Mutating a minibinder against a PIN-domain protein

The starting design is a 94-residue minibinder, and its target is an Oscillatoriophycideae protein annotated as similar to a nucleic acid-binding protein with a PIN domain. All structures and binding effects described here are computed, and none is measured.

Target sequence: MIEFVLDCSVAISWCLVDEDNDSANAVLDIMPNAEAFVPEIWSLEIVNTLLVAERRNRMMVEQTQASINWLQSLLITIFGLPPR

Starting design: SRSRLRKFRYLSEMLIPAAFNKLIDEETIETMIEMGKEMAELYFERRGVTDEEIIEEVDELLEELLEVLENGGAEDEERANEIRDEIVEIMEAN

The predicted pose of the binder on its target:
């Protein structure tokens, strides 16, 4: 079992439709057999970073909201954390 | 481009259980499916695929997936996985 810290920037790159980030996408390969940990302020970092992407026109408002919702669900699905 | 297919496959694998476990609402599912259409179209564009029938087939499969995710029960999760696999097969073949 591999243990690692899932960085906010890695998870957000998955939500950017036009992003082709080999390093971030390689993390997806190990997720089924790994235990990922997130910092306590992860939810805040997600929101701040997605707002920047939105202001740069890389994401529409609807996509930002959906990505926040989906990334929160990822914590429950992969890590077994309770919903907020 | 192979990285884009990998990303699409794994994200759809994670979306499906989130939807069936009711961890995300219908609006989120709809938006994620539309983002999936954009990802597939970009994938085909980068590979030089311009055949509209291929692109439309993937779009139609994603619409079917959306209906299954919004209206399906636990038994339909297998159908959702089958649809994802079919989309991936089309993308791999082109």
């Amino acid at each position: 079992m591999i243990e690692f810290v899932l960085d906010c920037s890695v998870a957000i790159s998955w939500c950017l439709v036009d992003e082709d980030n080999d390093s971030a996408n390689a993390v997806l390969d190990i997720m089924p057999n790994a235990e990922a940990f997130v910092p306590e302020i992860w939810s805040l970092e997600i929101v701040n970073t997605l707002l920047v992407a939105e202001r740069r026109n890389r994401m529409m408002v609807e996509q930002t909201q959906a990505s926040i919702n989906w990334l929160q669900s990822l914590l429950i699905t992969i890590f077994g954390l309770p919903p907020r | 481009s192979r990285s884009r297919l990998r990303k699409f496959r794994y994200l759809s694998e994670m979306l499906i259980p989130a939807a069936f476990n009711k961890l995300i609402d219908e609006e989120t599912i709809e938006t994620m499916i539309e983002m999936g259409k954009e990802m597939a179209e970009l994938y085909f564009e980068r590979r030089g695929v311009t055949d509209e029938e291929i692109i439309e087939e993937v779009d139609e499969l994603l619409e079917e997936l959306l209906e299954v995710l919004e209206n399906g029960g636990a038994e339909d999760e297998e159908r959702a996985n089958e649809i994802r696999d079919e989309i991936v097969e089309i993308m791999e073949a082109n």

The binder meets the target mainly through two helices. On helix 1, S3, R4, R6 and K7 face an acidic stretch running from target D18 to D29, while Y10, L11 and M14 lie against a hydrophobic patch formed by target W14, L28, W70 and L74. Binder L23 touches target S73 and I76 from a loop. Helix 2 runs past target N69, A66 and Q63 to V17 and D18.

1. Problem: On binder helix 2, T28 touches target A66 and hydrogen-bonds to N69, while T31 rests on target E62, Q63 and A66. What does T28→I + T31→V do? Solution: Predicted affinity falls relative to the starting design, which is kept. The variant has no reliable pose. Both mutations remove a hydroxyl, and losing the one that bonds to target N69 may be the cost.

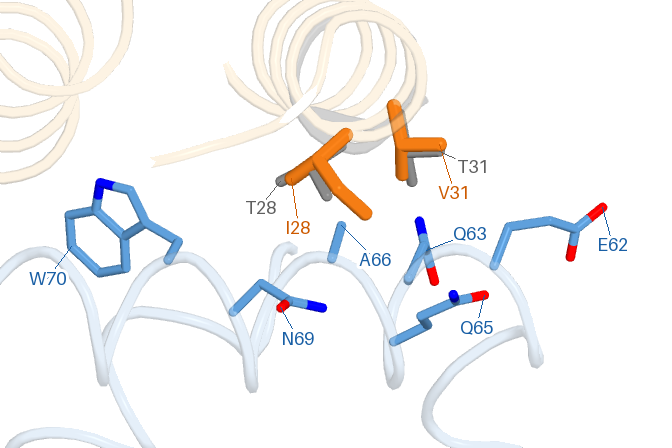
T28→I and T31→V near target E62, Q63, A66 and N69, with old side chains gray, new ones orange and target residues blue. The close-ups each come from a single predicted structure, whose polar contacts are dashed; the description keeps to bonds found in a majority of the models.

2. Problem: Binder L11, on helix 1, lies against target W14 and W70, and loop residue I24 grazes target N69, W70 and S73. How does L11→A + I24→R fare? Solution: It scores below the starting design in the prediction and is dropped. Its placement is uncertain. Alanine may be too short to cover the tryptophans, though the new arginine could also be responsible.

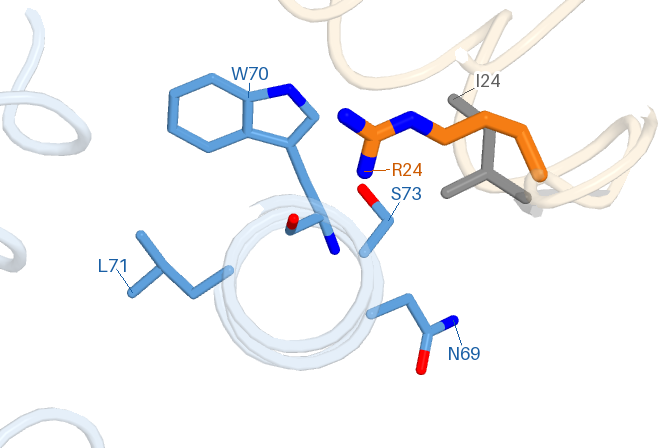
I24→R near target N69, W70 and S73, with the variant overlaid on the earlier design's pose.

3. Problem: Binder Y10 touches target L28 and D29, T31 sits on target E62, Q63 and A66, and L42, on helix 2, meets target D18. What follows from Y10→M + T31→V + L42→I? Solution: The modelled interaction gets stronger, making this the best design so far. M10 touches target L28 and P32, V31 keeps the threonine's neighbors, and I42 adds target V17. Better hydrophobic packing is plausible, but no one mutation can be credited. Since valine is tolerated here, suspicion for variant 1 shifts toward T28→I.

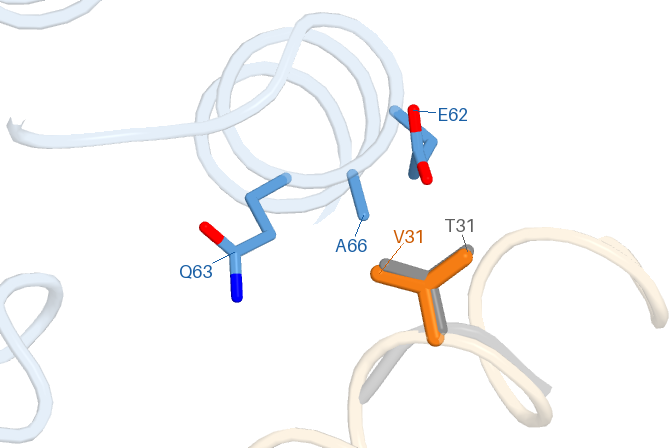
T31→V beside target E62, Q63 and A66.

4. Problem: On binder helix 1, M14 now contacts target L28, W70 and L74, while P17 has no lasting partner. Where does M14→L + P17→D lead? Solution: Predicted affinity rises, and both mutations are carried forward. L14 retains target W70 and L74, and D17 makes no steady contact. The contacts do not explain the gain. Leucine may fit with less flexibility, or removing proline may steady the helix.

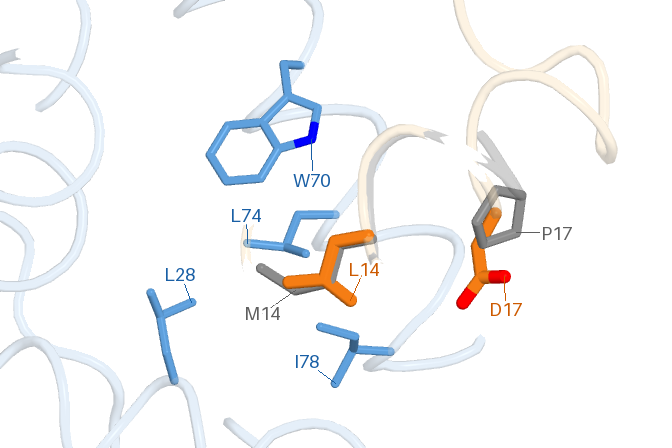
M14→L and P17→D, shown with target L28, W70 and L74.

5. Problem: Binder R6 leans on target D29 and forms a salt bridge with it. What is the effect of R6→I? Solution: The modelled interaction gets weaker, so arginine stays. I6 still touches target D29 but cannot pair with its charge. Binder R9 picks up a salt bridge there, apparently without making up the loss.

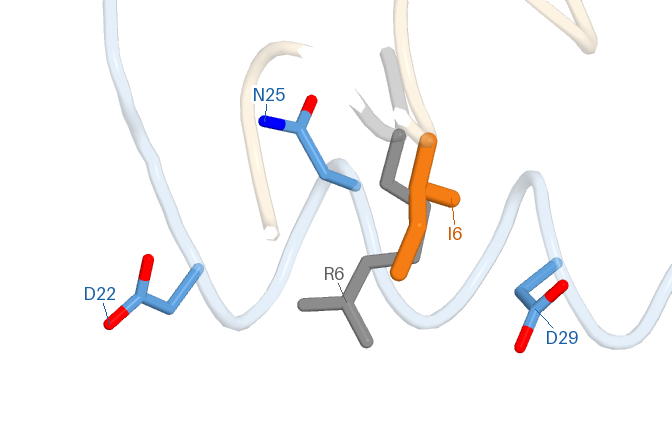
R6→I near target D22, N25 and D29.

6. Problem: Binder L23 touches target S73 and I76, and M35, on helix 2, rests against target C15, V17 and Q63. What happens with L23→W + M35→G? Solution: Predicted affinity falls sharply, and the variant is discarded. No dependable pose emerges. Glycine removes a packing side chain and tends to loosen helices, while tryptophan may crowd the loop. Either could account for the drop.

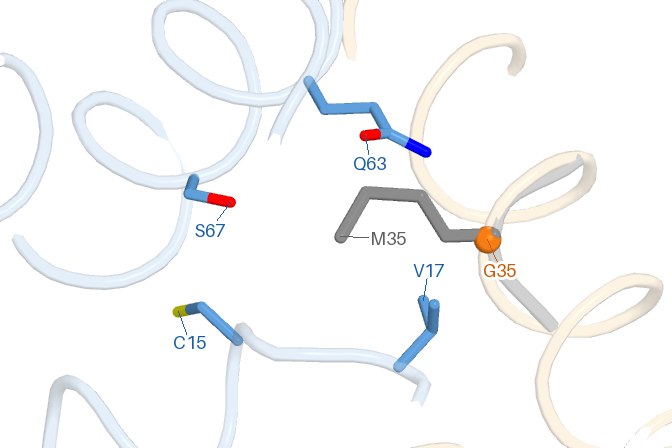
M35→G near target C15, V17 and Q63, with the variant superimposed on the earlier pose.

7. Problem: Binder S1, at the chain's tip, brushes target D20. Binder R4 forms a salt bridge with that aspartate and hydrogen-bonds to the backbone of target D18. How does S1→A + R4→H compare? Solution: Its computed binding scores below the best design so far. A1 and H4 bond to target D20 through their backbones, and binder R46 takes up the bond to target D18. The salt bridge is gone, probably because histidine is shorter and mostly uncharged.

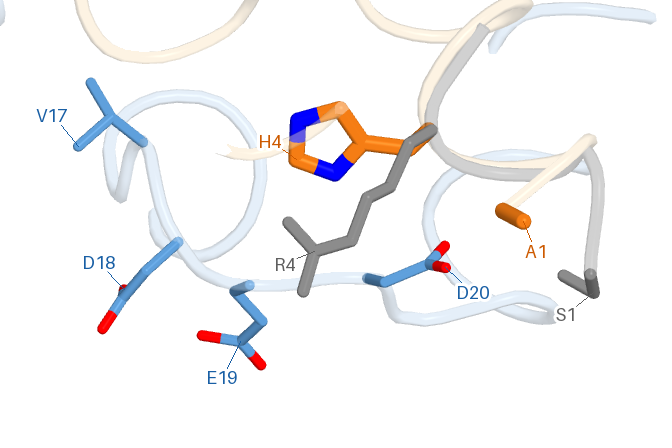
S1→A and R4→H beside target D18, E19 and D20.

8. Problem: Binder L14 nestles against target W70 and L74. What does L14→D do? Solution: The modelled interaction gets much weaker, and leucine remains. D14 touches only target W70. A carboxylate likely gives up water on this oily surface without finding a polar partner in return.

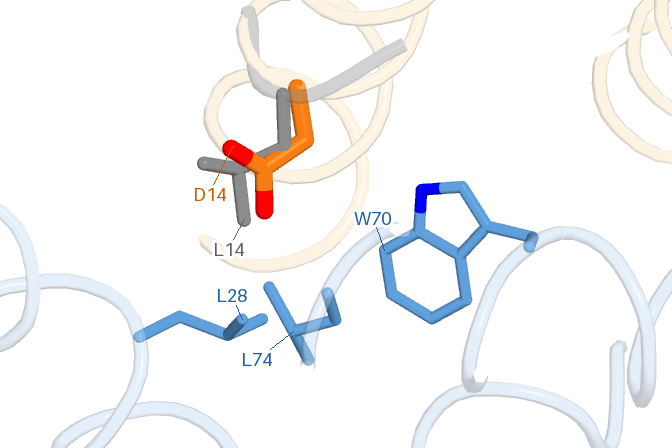
L14→D beside target L28, W70 and L74.

9. Problem: Binder R4 links target D18 and D20, while L15, on helix 1, only skims target W70. What comes of R4→K + L15→A? Solution: Predicted affinity falls, and neither mutation is kept. A15 remains marginal. K4 touches target D20 but loses arginine's polar bonds, and binder S3 also loses its bond to that aspartate. Positive charge alone may be insufficient, since lysine lacks arginine's broad hydrogen-bonding head.

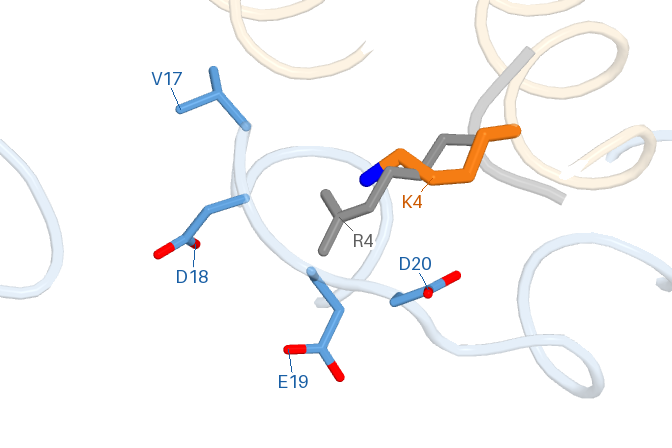
R4→K near target D18, E19 and D20.

10. Problem: Binder T28 sits against target A66 and N69, hydrogen-bonding to the latter. How does T28→L fare? Solution: The variant scores far below the best design so far in the prediction and is set aside. L28 in the binder adds contact with target W70 but cannot make the hydrogen bond. Together with variant 1, this suggests that the site favors a small polar side chain.

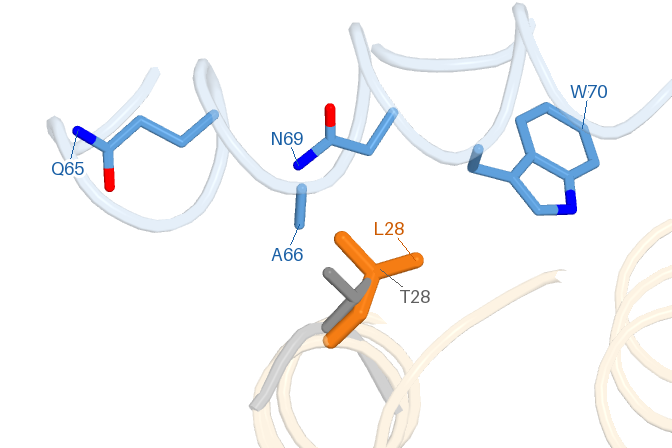
T28→L among target A66, N69 and W70.

11. Problem: Binder L14 contacts target W70 and L74. What changes with L14→F? Solution: The modelled interaction gets weaker, so leucine is retained. F14 keeps those neighbors and also reaches target L28, P32 and I78. Wider contact need not mean better fit, and the rigid ring may be too bulky to settle comfortably.

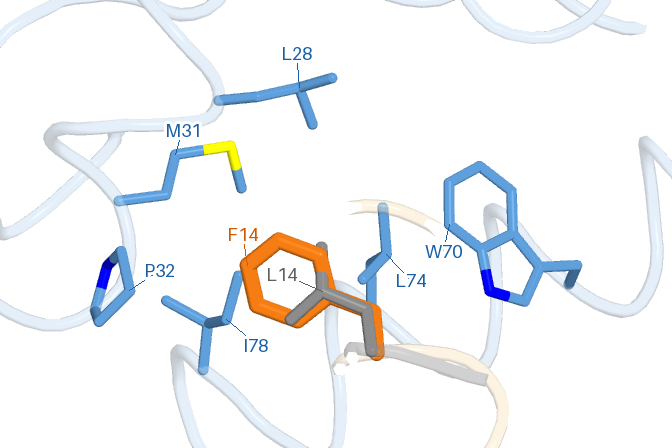
L14→F surrounded by target L28, P32, W70, L74 and I78.

12. Problem: Binder R4 bonds to target D18 and D20, and M10 lies along target L28, D29 and P32. What is the result of R4→L + M10→Y? Solution: Predicted affinity falls, leaving the best design so far in place. Y10 gains a hydrogen bond to target D29, but L4 offers only a backbone bond to target D20. Losing arginine's side-chain bonds is the likelier cause, given variants 7 and 9.

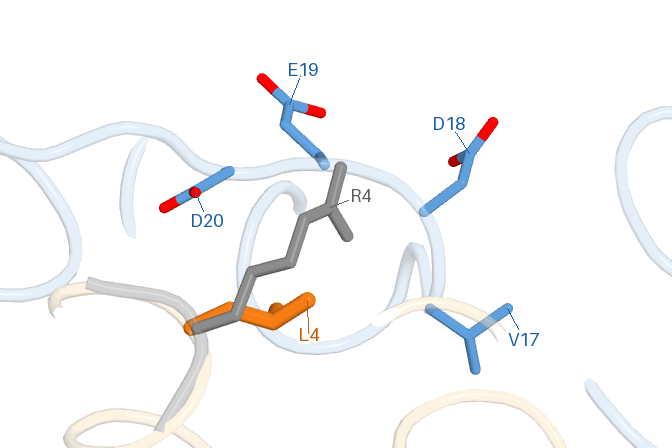
R4→L beside target D18, E19 and D20.

13. Problem: Binder L11 presses against target W14, L28 and W70. What does L11→R do? Solution: Predicted affinity rises, and this variant becomes the best design so far. R11 stays on target W70 and hydrogen-bonds to the backbone of target W14. Arginine may suit the spot because its long stem can cover an aromatic ring while its tip reaches polar atoms.

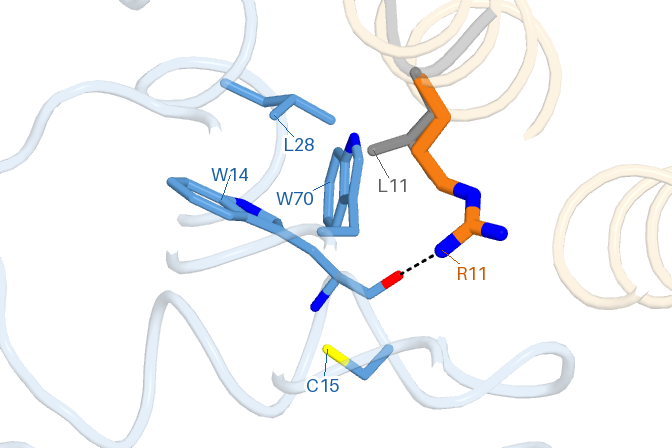
L11→R near target W14, L28 and W70.

14. Problem: Binder R4 and R6 form salt bridges with target D20 and D29, respectively, and M10 touches target L28, D29 and P32. How does R4→N + R6→Y + M10→R perform? Solution: The modelled interaction gets far weaker, and all three mutations are dropped. N4 bonds to target N25 and R10 to the backbone of target L28, while Y6 has no steady contact. The new bonds probably cannot replace the lost salt bridges.

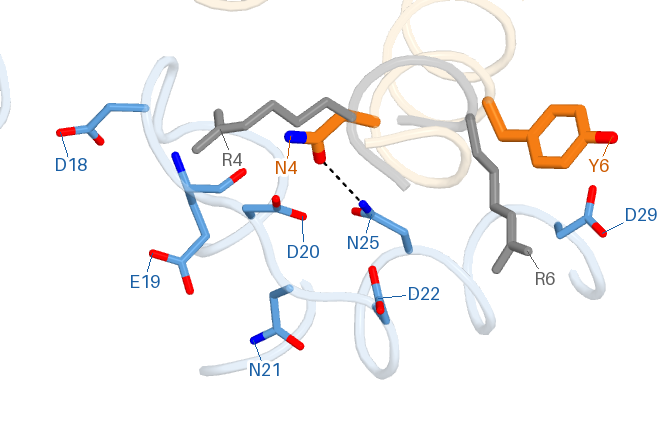
R4→N and R6→Y near target D18, D20, N25 and D29.

15. Problem: Binder M10 contacts target L28, D29 and P32, and L15 lightly touches target W70. What follows from M10→Y + L15→M? Solution: In the prediction it scores above the best design so far and replaces it. Y10 rests on target L28 and D29, M15 remains peripheral, and binder R11 loses its bond to target W14. These contacts offer no clear reason for the gain, but they suggest that R11's bond is dispensable.

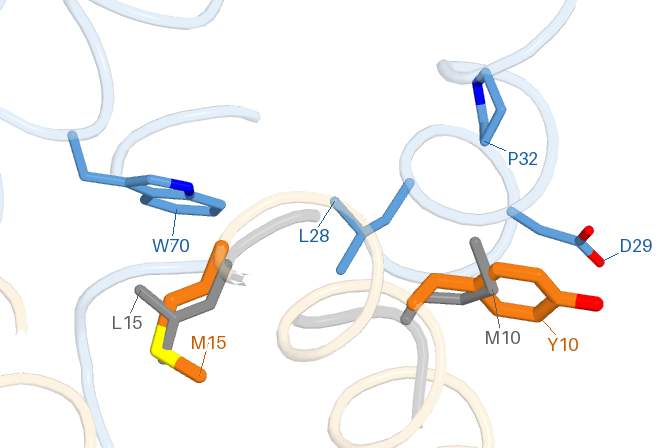
M10→Y and L15→M with target L28, D29, P32 and W70.

16. Problem: Binder Y10 lies on target L28 and D29, while E38, on helix 2, touches target V17 and hydrogen-bonds to Q63. What does Y10→M + E38→Q do? Solution: Predicted affinity is about unchanged, so the best design so far stands. M10 adds target P32, and Q38 preserves the glutamate's contacts. Unless opposing effects cancel, position 10 accepts either residue and position 38 needs no charge.

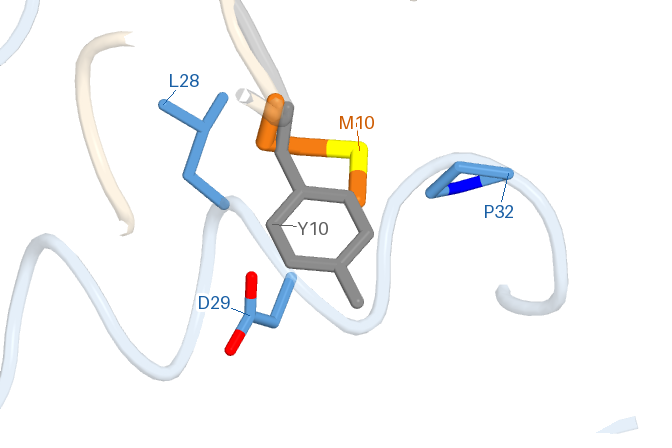
Y10→M beside target L28, D29 and P32.

17. Problem: Binder E13, on helix 1, grazes target P32, and M32, on helix 2, rests on target W70. Where does E13→H + M32→Q lead? Solution: Predicted affinity falls steeply, and the variant is rejected. It cannot be placed with confidence. A polar amide may be a poor substitute for methionine against tryptophan, although the histidine's share is unknown.

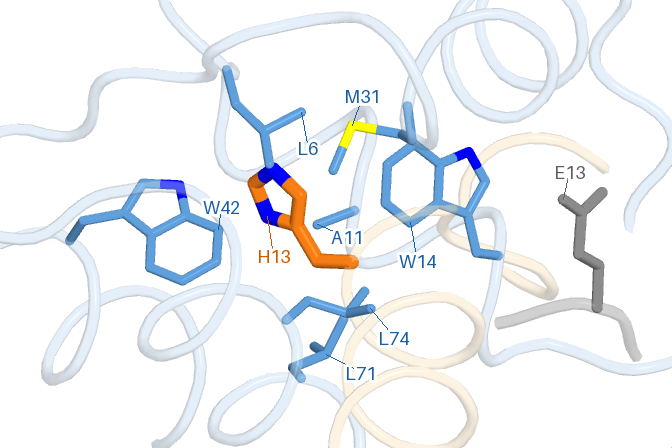
E13→H with target W14, M31, L71 and L74, the variant laid over the earlier design's pose.

18. Problem: Binder R4 engages target D18 and D20, and L14 sits on target W70 and L74. How does R4→K + L14→F compare? Solution: The modelled interaction gets much weaker, and neither mutation is adopted. K4 again lacks arginine's polar bonds, while F14 spreads to target L28, M31 and I78. The drawbacks suspected in variants 9 and 11 may add together.

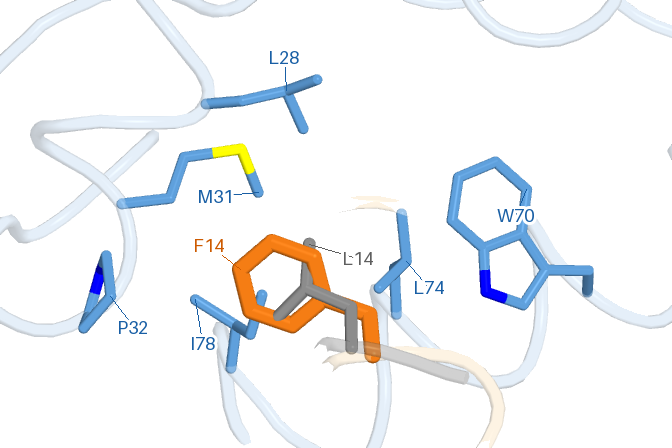
L14→F among target L28, M31, W70, L74 and I78.

The best design overall is variant 15, which scores far above the start in predicted binding and has a confidently modelled interface. It carries L11→R + M14→L + L15→M + P17→D + T31→V + L42→I, with position 10 back at tyrosine.

Final design: SRSRLRKFRYRSELMIDAAFNKLIDEETIEVMIEMGKEMAEIYFERRGVTDEEIIEEVDELLEELLEVLENGGAEDEERANEIRDEIVEIMEAN

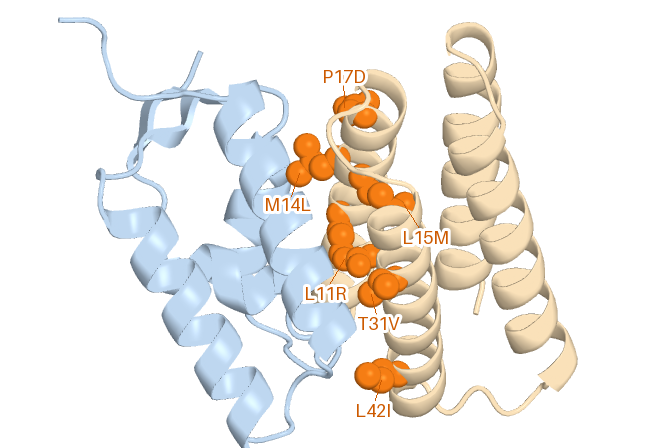
The final complex, with the target pale blue, the binder pale orange and side chains that differ from the start as orange spheres.

Against the target's acidic stretch, the predictions favor arginine at binder positions 4 and 6. Every variant replacing R4 does worse, though each also carries other mutations. R6 is preferred to isoleucine, even though its salt bridge is absent from the final model. Binder S3 and K7, never mutated, supply further hydrogen bonds in this region.

At the hydrophobic patch around target W70, they favor leucine at binder position 14, arginine at 11, and tyrosine or methionine at 10. On helix 2, they favor threonine at 28 for its bond to target N69. Valine at 31, isoleucine at 42 and the methionines at 32 and 35 provide packing, although none is tested alone. Position 38 appears to accept glutamate or glutamine opposite target Q63.

The changes to avoid, according to the predictions, are a negative charge or a bulky ring at binder position 14, larger hydrophobic residues at 28, and loss of the arginines facing the target's aspartates. Extra contact does not reliably help, particularly when it costs a well-placed polar bond.